A phenylalanine on one of the target's helices lies at the heart of this site, with more hydrophobic side chains nearby and charged ones around them. The target is a nucleotidyltransferase from Verrucomicrobiota, possibly a single domain of it, and the binder is a 63-residue minibinder. Every structure and every effect on binding here is computed, not measured.

Target sequence: MKNKHTILQIIRGIEPEIRDFGVANLWMFGSAARDETIIHDVDFLVEFVDRPSFMAFMNLKFFLEEKIGMPVDLFTKQSCPDRFMRRIKSDLLHVA

Starting binder: MEKLSEKELKEYLEKAQRPDMTPGDLYQFKWHIKNLAKEEPDNKKILEPIIKILEKKLEKRLQ

A model of the two together, with the target as the first chain:
Amino acid sequence: MKNKHTILQIIRGIEPEIRDFGVANLWMFGSAARDETIIHDVDFLVEFVDRPSFMAFMNLKFFLEEKIGMPVDLFTKQSCPDRFMRRIKSDLLHVA
Amino acid sequence: MEKLSEKELKEYLEKAQRPDMTPGDLYQFKWHIKNLAKEEPDNKKILEPIIKILEKKLEKRLQ
Repeated sequence: MKNKHTILQIIRGIEPEIRDFGVANLWMFGSAARDETIIHDVDFLVEFVDRPSFMAFMNLKFFLEEKIGMPVDLFTKQSCPDRFMRRIKSDLLHVA
Repeated sequence: MEKLSEKELKEYLEKAQRPDMTPGDLYQFKWHIKNLAKEEPDNKKILEPIIKILEKKLEKRLQ
């Protein structure tokens, strides 16, 4: 399992590739963003420049999992209800 | 968006029933299906069962 610092270093090193997926902004949230002692998966909120296909979304998720070596749960602002977005707002850490 | 083929509809239904979709996957797939229904209203009736499956899974996963 990796910690917050290690995950952030990985993201920094792959930022150009993340942009190539059409990503405008990427945030981490949840246990990883809070740097909890045990992190089993990494939660990301992503904003794309343009609406992605479902496969493009899944390909970004798989890419992040490959590079981080941990399960990823990837969310977009557009697909999530407002209540969910309000709940995670205080956890959001801008990472790309 | 054109009318969905029987094969395409079957593939969407199978994907919606996969046990390995995370909450983020489920939200995004539901949004995709809703956009398909919006872009071609003739598909709305046949896509509604898929949306219901995804909503049920999200309710269960987010409790």

That phenylalanine is the target's Phe54. The binder meets it with Lys15 from helix 1 and with Gln28, Phe29 and His32 from helix 2, which supplies most of the interface. All edits are to the binder, and each variant is built on the running best and compared with it.

With threonine in place of Lys15 and glycine in place of Asp20, the predicted effect on binding is favorable. Lys15 rests against the target's Phe54, whereas the shorter threonine only grazes it. Position 20, in a loop, has no lasting target contact either way. Glycine may ease the turn, but the contacts do not explain the gain. Both edits carry forward into the running best.

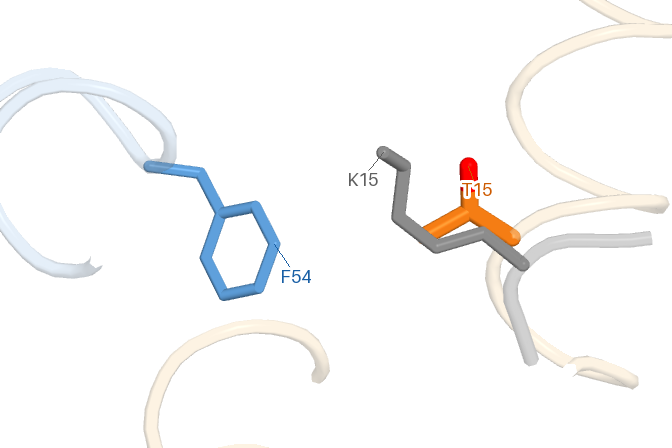
Threonine in place of Lys15 beside the target's Phe54, with the old side chain gray, the new one orange and target residues blue. These views use one predicted model apiece and draw its polar contacts as dashes; the description keeps to bonds found in a majority of the models.

Predicted binding strength with histidine in place of Phe29 and arginine in place of Asn35 is far lower than for the running best. His29 still meets the target's Phe54, though with a more polar ring. Further along helix 2, Asn35 only brushes the target's Arg51, while Arg35 presses a like charge against it. Thr15 moves onto Phe54, but the binder's Glu39 loses its salt bridge to Arg51. Charge repulsion plausibly contributes.

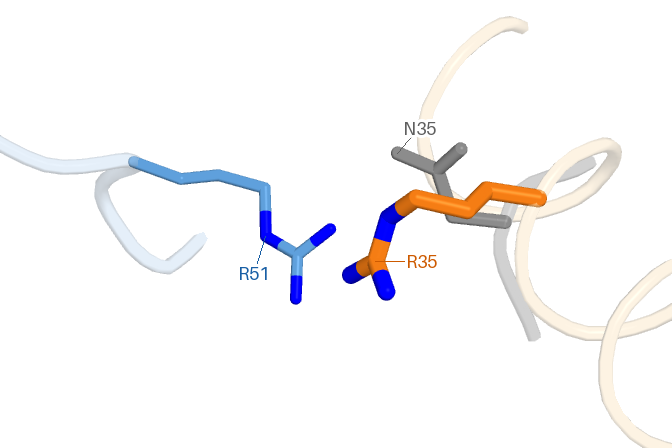
Arginine in place of Asn35, with the target's Arg51.

Leucine in place of Trp31 and tyrosine in place of His32 severely compromise predicted affinity. In the running best, these helix 2 neighbors cover different patches: Trp31 lies against the target's Arg51, Gln78 and Ser79, and His32 against Phe54. The variant has no reliable placement, so its contacts are unknown. Leucine may lack the breadth to cover the tryptophan's patch.

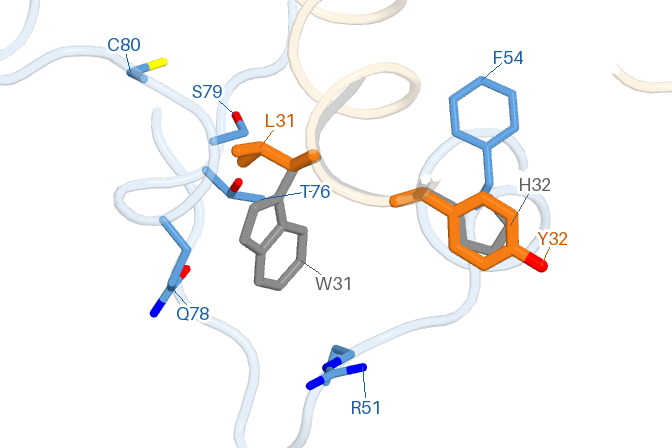
Leucine in place of Trp31 and tyrosine in place of His32, overlaid on the earlier pose near the target's Arg51, Phe54, Gln78 and Ser79.

Histidine in place of Gly24, phenylalanine in place of Tyr27 and tyrosine in place of Trp31 together greatly impair modelled binding. Gly24, early in helix 2, makes a backbone hydrogen bond to the target's Asp73, and Tyr27 lies over the target's Phe75, Ser79, Cys80 and Pro81. No dependable pose emerges. A side chain at 24 could obstruct that close approach, although the smaller ring at 31 is also suspect.

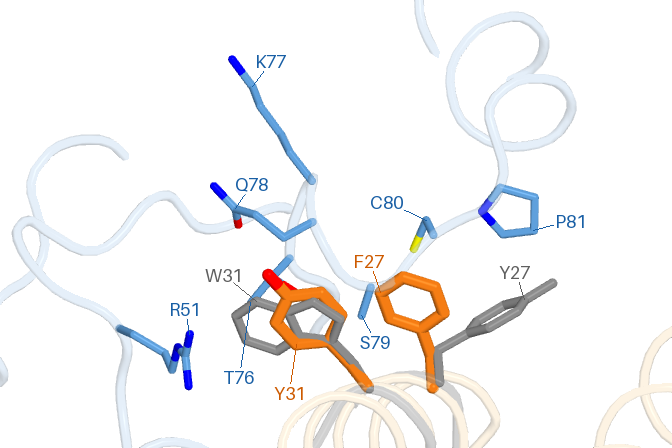
Phenylalanine in place of Tyr27 and tyrosine in place of Trp31, overlaid on the earlier pose near the target's Arg51, Ser79, Cys80 and Pro81.

For glutamine in place of Asp25 and glutamine in place of Trp31, the computed effect on binding is strongly unfavorable. Asp25, on helix 2, touches the target's Met58 and forms a salt bridge with its Lys61. A neutral amide cannot preserve that charge pairing, nor can it supply the flat surface of Trp31. Either loss might explain why the binder's position becomes uncertain.

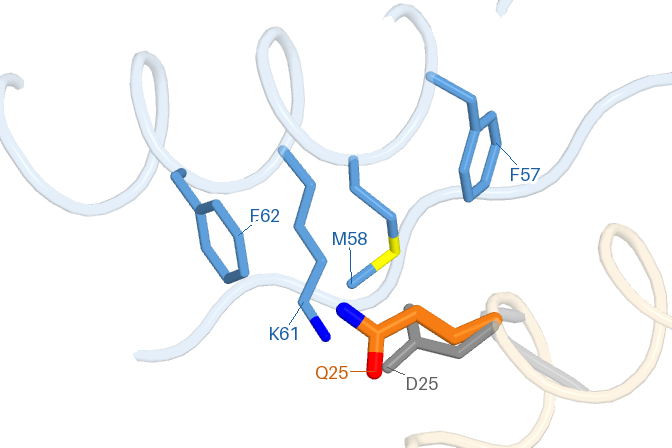
Glutamine in place of Asp25, overlaid on the earlier pose near the target's Met58 and Lys61.

With phenylalanine in place of Tyr27, leucine in place of Phe29 and tyrosine in place of His32, predicted binding seems weaker than for the running best. Phe27 keeps the target's Phe75, Ser79 and Pro81 but loses Cys80. Leu29 and Tyr32 both meet the target's Phe54, as their predecessors do. So little changes that the contacts offer no clear cause.

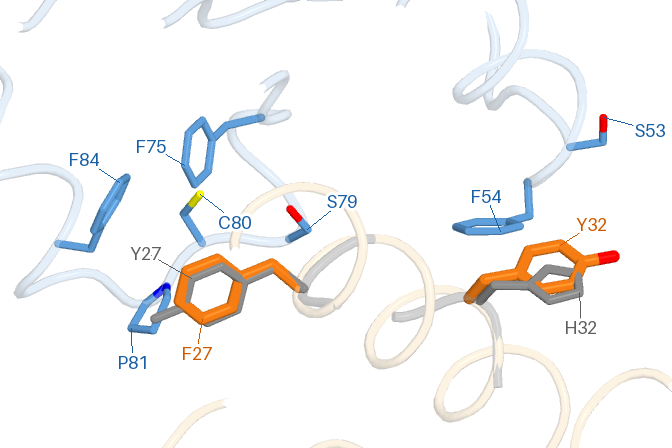
Phenylalanine in place of Tyr27 and tyrosine in place of His32, with the target's Phe54, Phe75, Ser79 and Pro81.

Isoleucine in place of Gly24, lysine in place of Phe29 and methionine in place of Glu39 leave expected affinity badly compromised. The edits add branched bulk where the binder's backbone reaches the target's Asp73, put a charge where a ring met Phe54, and remove the helix 2 acid paired with Arg51. Any of these could be costly, and no trustworthy pose remains to distinguish them.

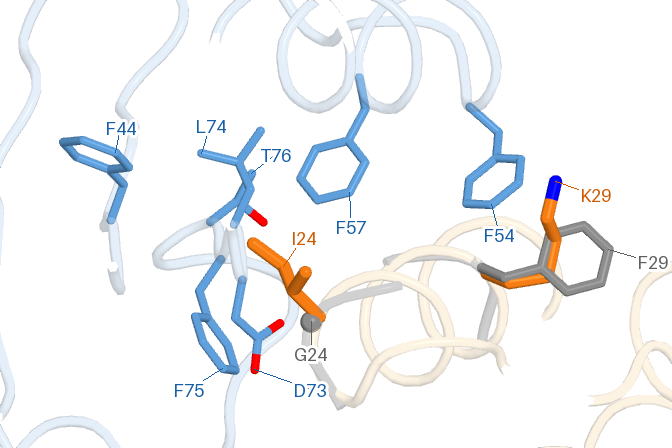
Isoleucine in place of Gly24 and lysine in place of Phe29, overlaid on the earlier pose near the target's Phe54 and Asp73.

Leucine in place of Trp31 with methionine in place of Asn35 sharply weakens predicted binding. The binder again finds no convincing position. Asn35 hardly reaches the target's Arg51, whereas Trp31 covers Arg51, Gln78 and Ser79. The lost indole ring therefore seems the likelier cause, though methionine's share is unknown.

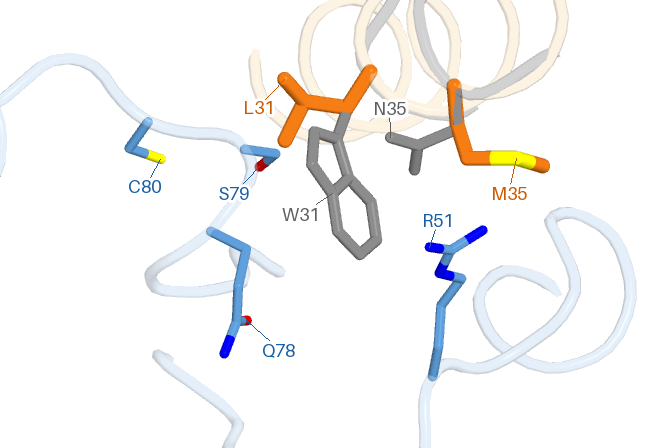
Leucine in place of Trp31 and methionine in place of Asn35, overlaid on the earlier pose near the target's Arg51, Gln78 and Ser79.

The modelled effect of tyrosine in place of each of Pro23, Phe29 and Glu39 is highly unfavorable. In the running best, Pro23 begins helix 2 against the target's Phe75, Phe29 meets Phe54, and Glu39 pairs with Arg51. The variant cannot be placed with confidence. Its tyrosines bring hydroxyls to hydrophobic contacts and remove a complementary charge, either of which might hurt.

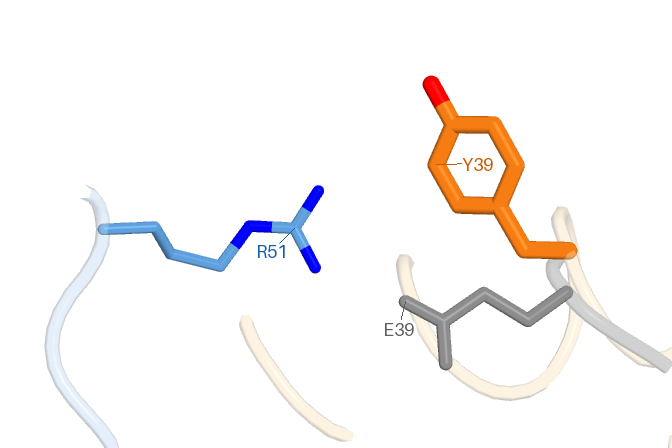
Tyrosine in place of Glu39, overlaid on the earlier pose beside the target's Arg51.

Binding with alanine in place of Gly24 and alanine in place of Glu39 is predicted to fall far below that of the running best. Alanine suits helices, yet no reliable complex forms. Even a methyl group may crowd the backbone's approach to the target's Asp73, but the salt bridge to its Arg51 is also forfeited, so the causes cannot be separated.

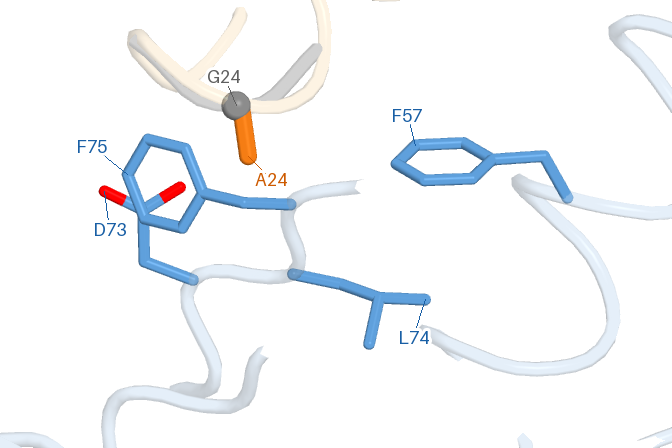
Alanine in place of Gly24, overlaid on the earlier pose near the target's Asp73, Leu74 and Phe75.

Phenylalanine in place of Gln28, glutamate in place of Trp31 and tyrosine in place of Asn35 compromise computed affinity. Gln28, midway along helix 2, rests on the target's Phe54, Phe57 and Thr76 and hydrogen bonds to Thr76 and Ser79. Phe28 keeps the packing and adds Pro52 and Ser53, but cannot make those bonds. Glu31 touches Ser79, gives up Gln78 and pairs with the target's Arg51, which Tyr35 also meets, while Glu39 loses its bridge. The binder's His32 shifts from Phe54 to Ser53 as its Thr15 and Met21 close on Phe54. The new contacts apparently do not repay the losses.

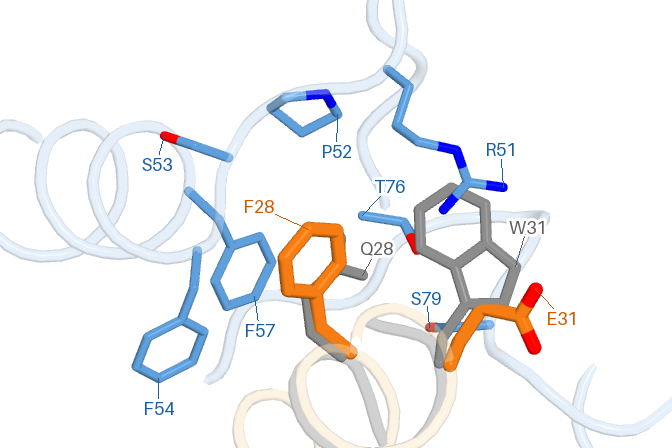
Phenylalanine in place of Gln28 and glutamate in place of Trp31, with the target's Arg51, Phe54, Phe57, Thr76 and Ser79.

Phenylalanine in place of Gln28 together with tyrosine in place of His32 impairs predicted binding. Phe28 again spreads onto the target's Pro52 and Ser53 while giving up the hydrogen bonds to Thr76 and Ser79. Tyr32 meets Ser53 instead of Phe54, and the binder's Thr15 settles on Phe54. The recurrence suggests that glutamine's amide matters, although the tyrosine may contribute.

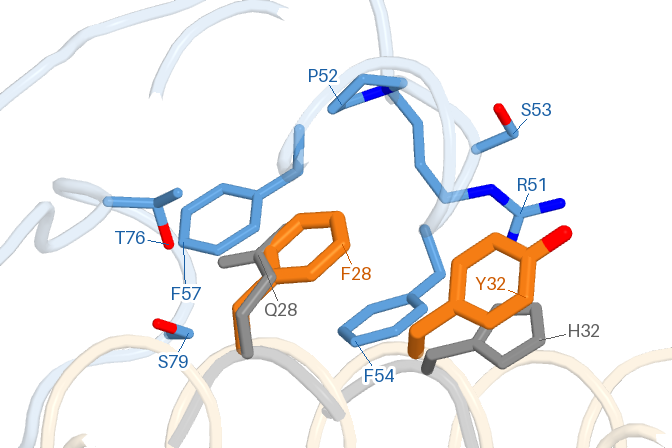
Phenylalanine in place of Gln28 and tyrosine in place of His32, with the target's Ser53, Phe54, Thr76 and Ser79.

For alanine in place of Gly24 and asparagine in place of Trp31, the expected effect on binding is very unfavorable. No credible pose results, even with Glu39 retained. This fits a tight space by the target's Asp73, a need for broad coverage of its Arg51, Gln78 and Ser79, or both.

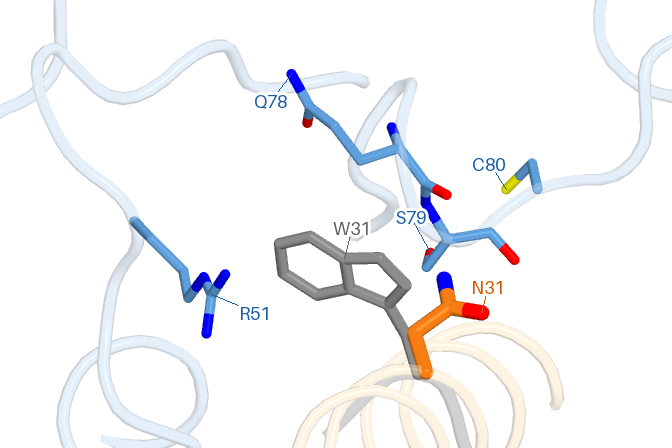
Asparagine in place of Trp31, overlaid on the earlier pose near the target's Arg51, Gln78 and Ser79.

With proline in place of Thr15, arginine in place of Gln28 and proline in place of Glu39, modelled binding is much weaker than for the running best. The pose is unresolved. Thr15 contributes little contact, but prolines could disrupt both helices, and Pro39 cannot pair with the target's Arg51. Arginine may also fit poorly where glutamine bonds to the target's Thr76 and Ser79.

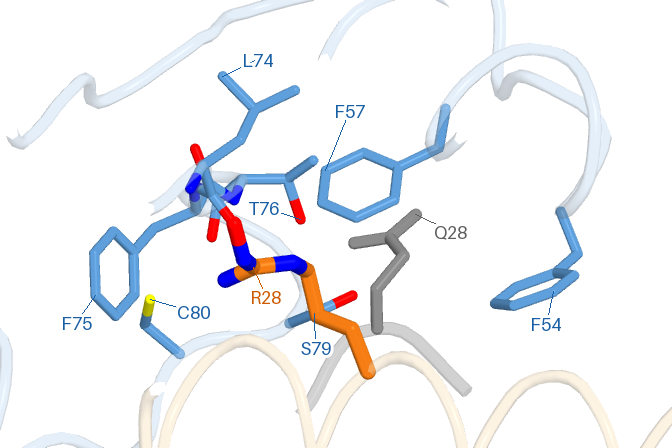
Arginine in place of Gln28, with the target's Phe54, Phe57, Thr76 and Ser79.

Leucine in place of Pro23, phenylalanine in place of Tyr27 and leucine in place of Phe29 improve predicted affinity. Leu23 keeps the contact with the target's Phe75, and Leu29 the one with Phe54. Phe27 holds all the tyrosine's partners and also reaches the target's Phe84, plausibly suiting this largely hydrophobic patch. The binder's Thr22 now packs against Asp73 too. The same edits at 27 and 29 fared worse alongside Tyr32, so Leu23 may help, Tyr32 may hurt, or both. All three edits join the running best.

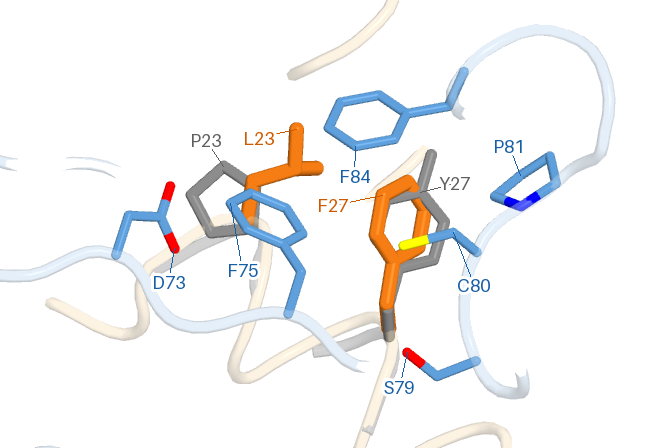
Leucine in place of Pro23 and phenylalanine in place of Tyr27, with the target's Phe75, Pro81 and Phe84.

Phenylalanine in place of Met21 with methionine in place of Leu23 reduces computed binding. In the loop before helix 2, Met21 only skims the target's Phe54, whereas Phe21 lies against both Phe54 and Met58. Met23 meets the target's Phe75, as leucine does. The added contact does not explain the decline, and neither edit is kept.

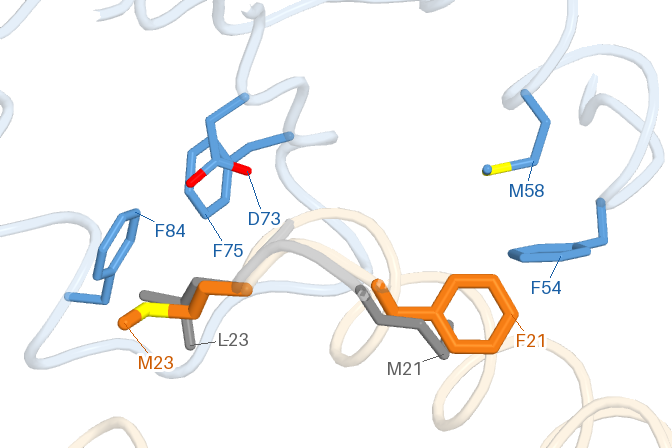
Phenylalanine in place of Met21 and methionine in place of Leu23, with the target's Phe54, Met58 and Phe75.

The best design overall carries Thr15, Gly20, Leu23, Phe27 and Leu29. It is predicted to bind far better than the starting design, and its interface is modelled with confidence.

Final binder: MEKLSEKELKEYLETAQRPGMTLGDLFQLKWHIKNLAKEEPDNKKILEPIIKILEKKLEKRLQ

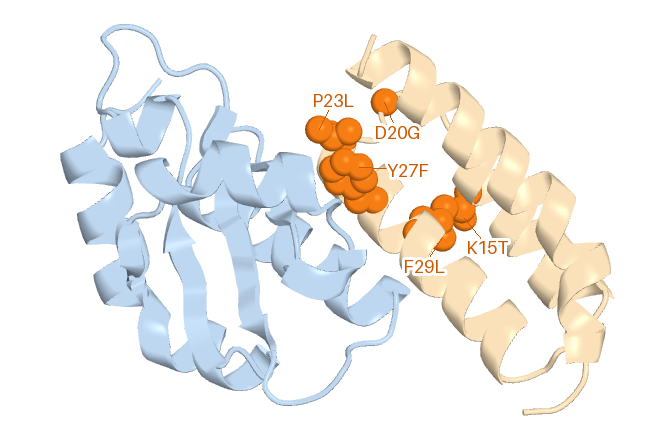
The final complex, with the target pale blue, the binder pale orange and side chains that differ from the start as orange spheres.

For this target, the predictions favor a helix that combines hydrophobic packing with well-placed polar groups. Binder positions 23 and 27 do best with leucine and phenylalanine over the target's Phe75, the ring extending to Pro81 and Phe84. Leu29 and His32 cover the target's Phe54, and Trp31 spans its Arg51, Gln78 and Ser79. On the polar side, the predictions favor Thr22 and the backbone of Gly24 bonding to the target's Asp73, the amide of Gln28 bonding to Thr76 and Ser79, and acids at 25 and 39 facing Lys61 and Arg51.

They disfavor any side chain tried at 24, smaller residues at 31, tyrosine at 32, replacement of Gln28 or either acid, and positive charge beside the target's Arg51. Extra aromatic contact is not enough to secure a predicted gain. Because every variant combines edits, these preferences are inferences, best supported where a pattern recurs.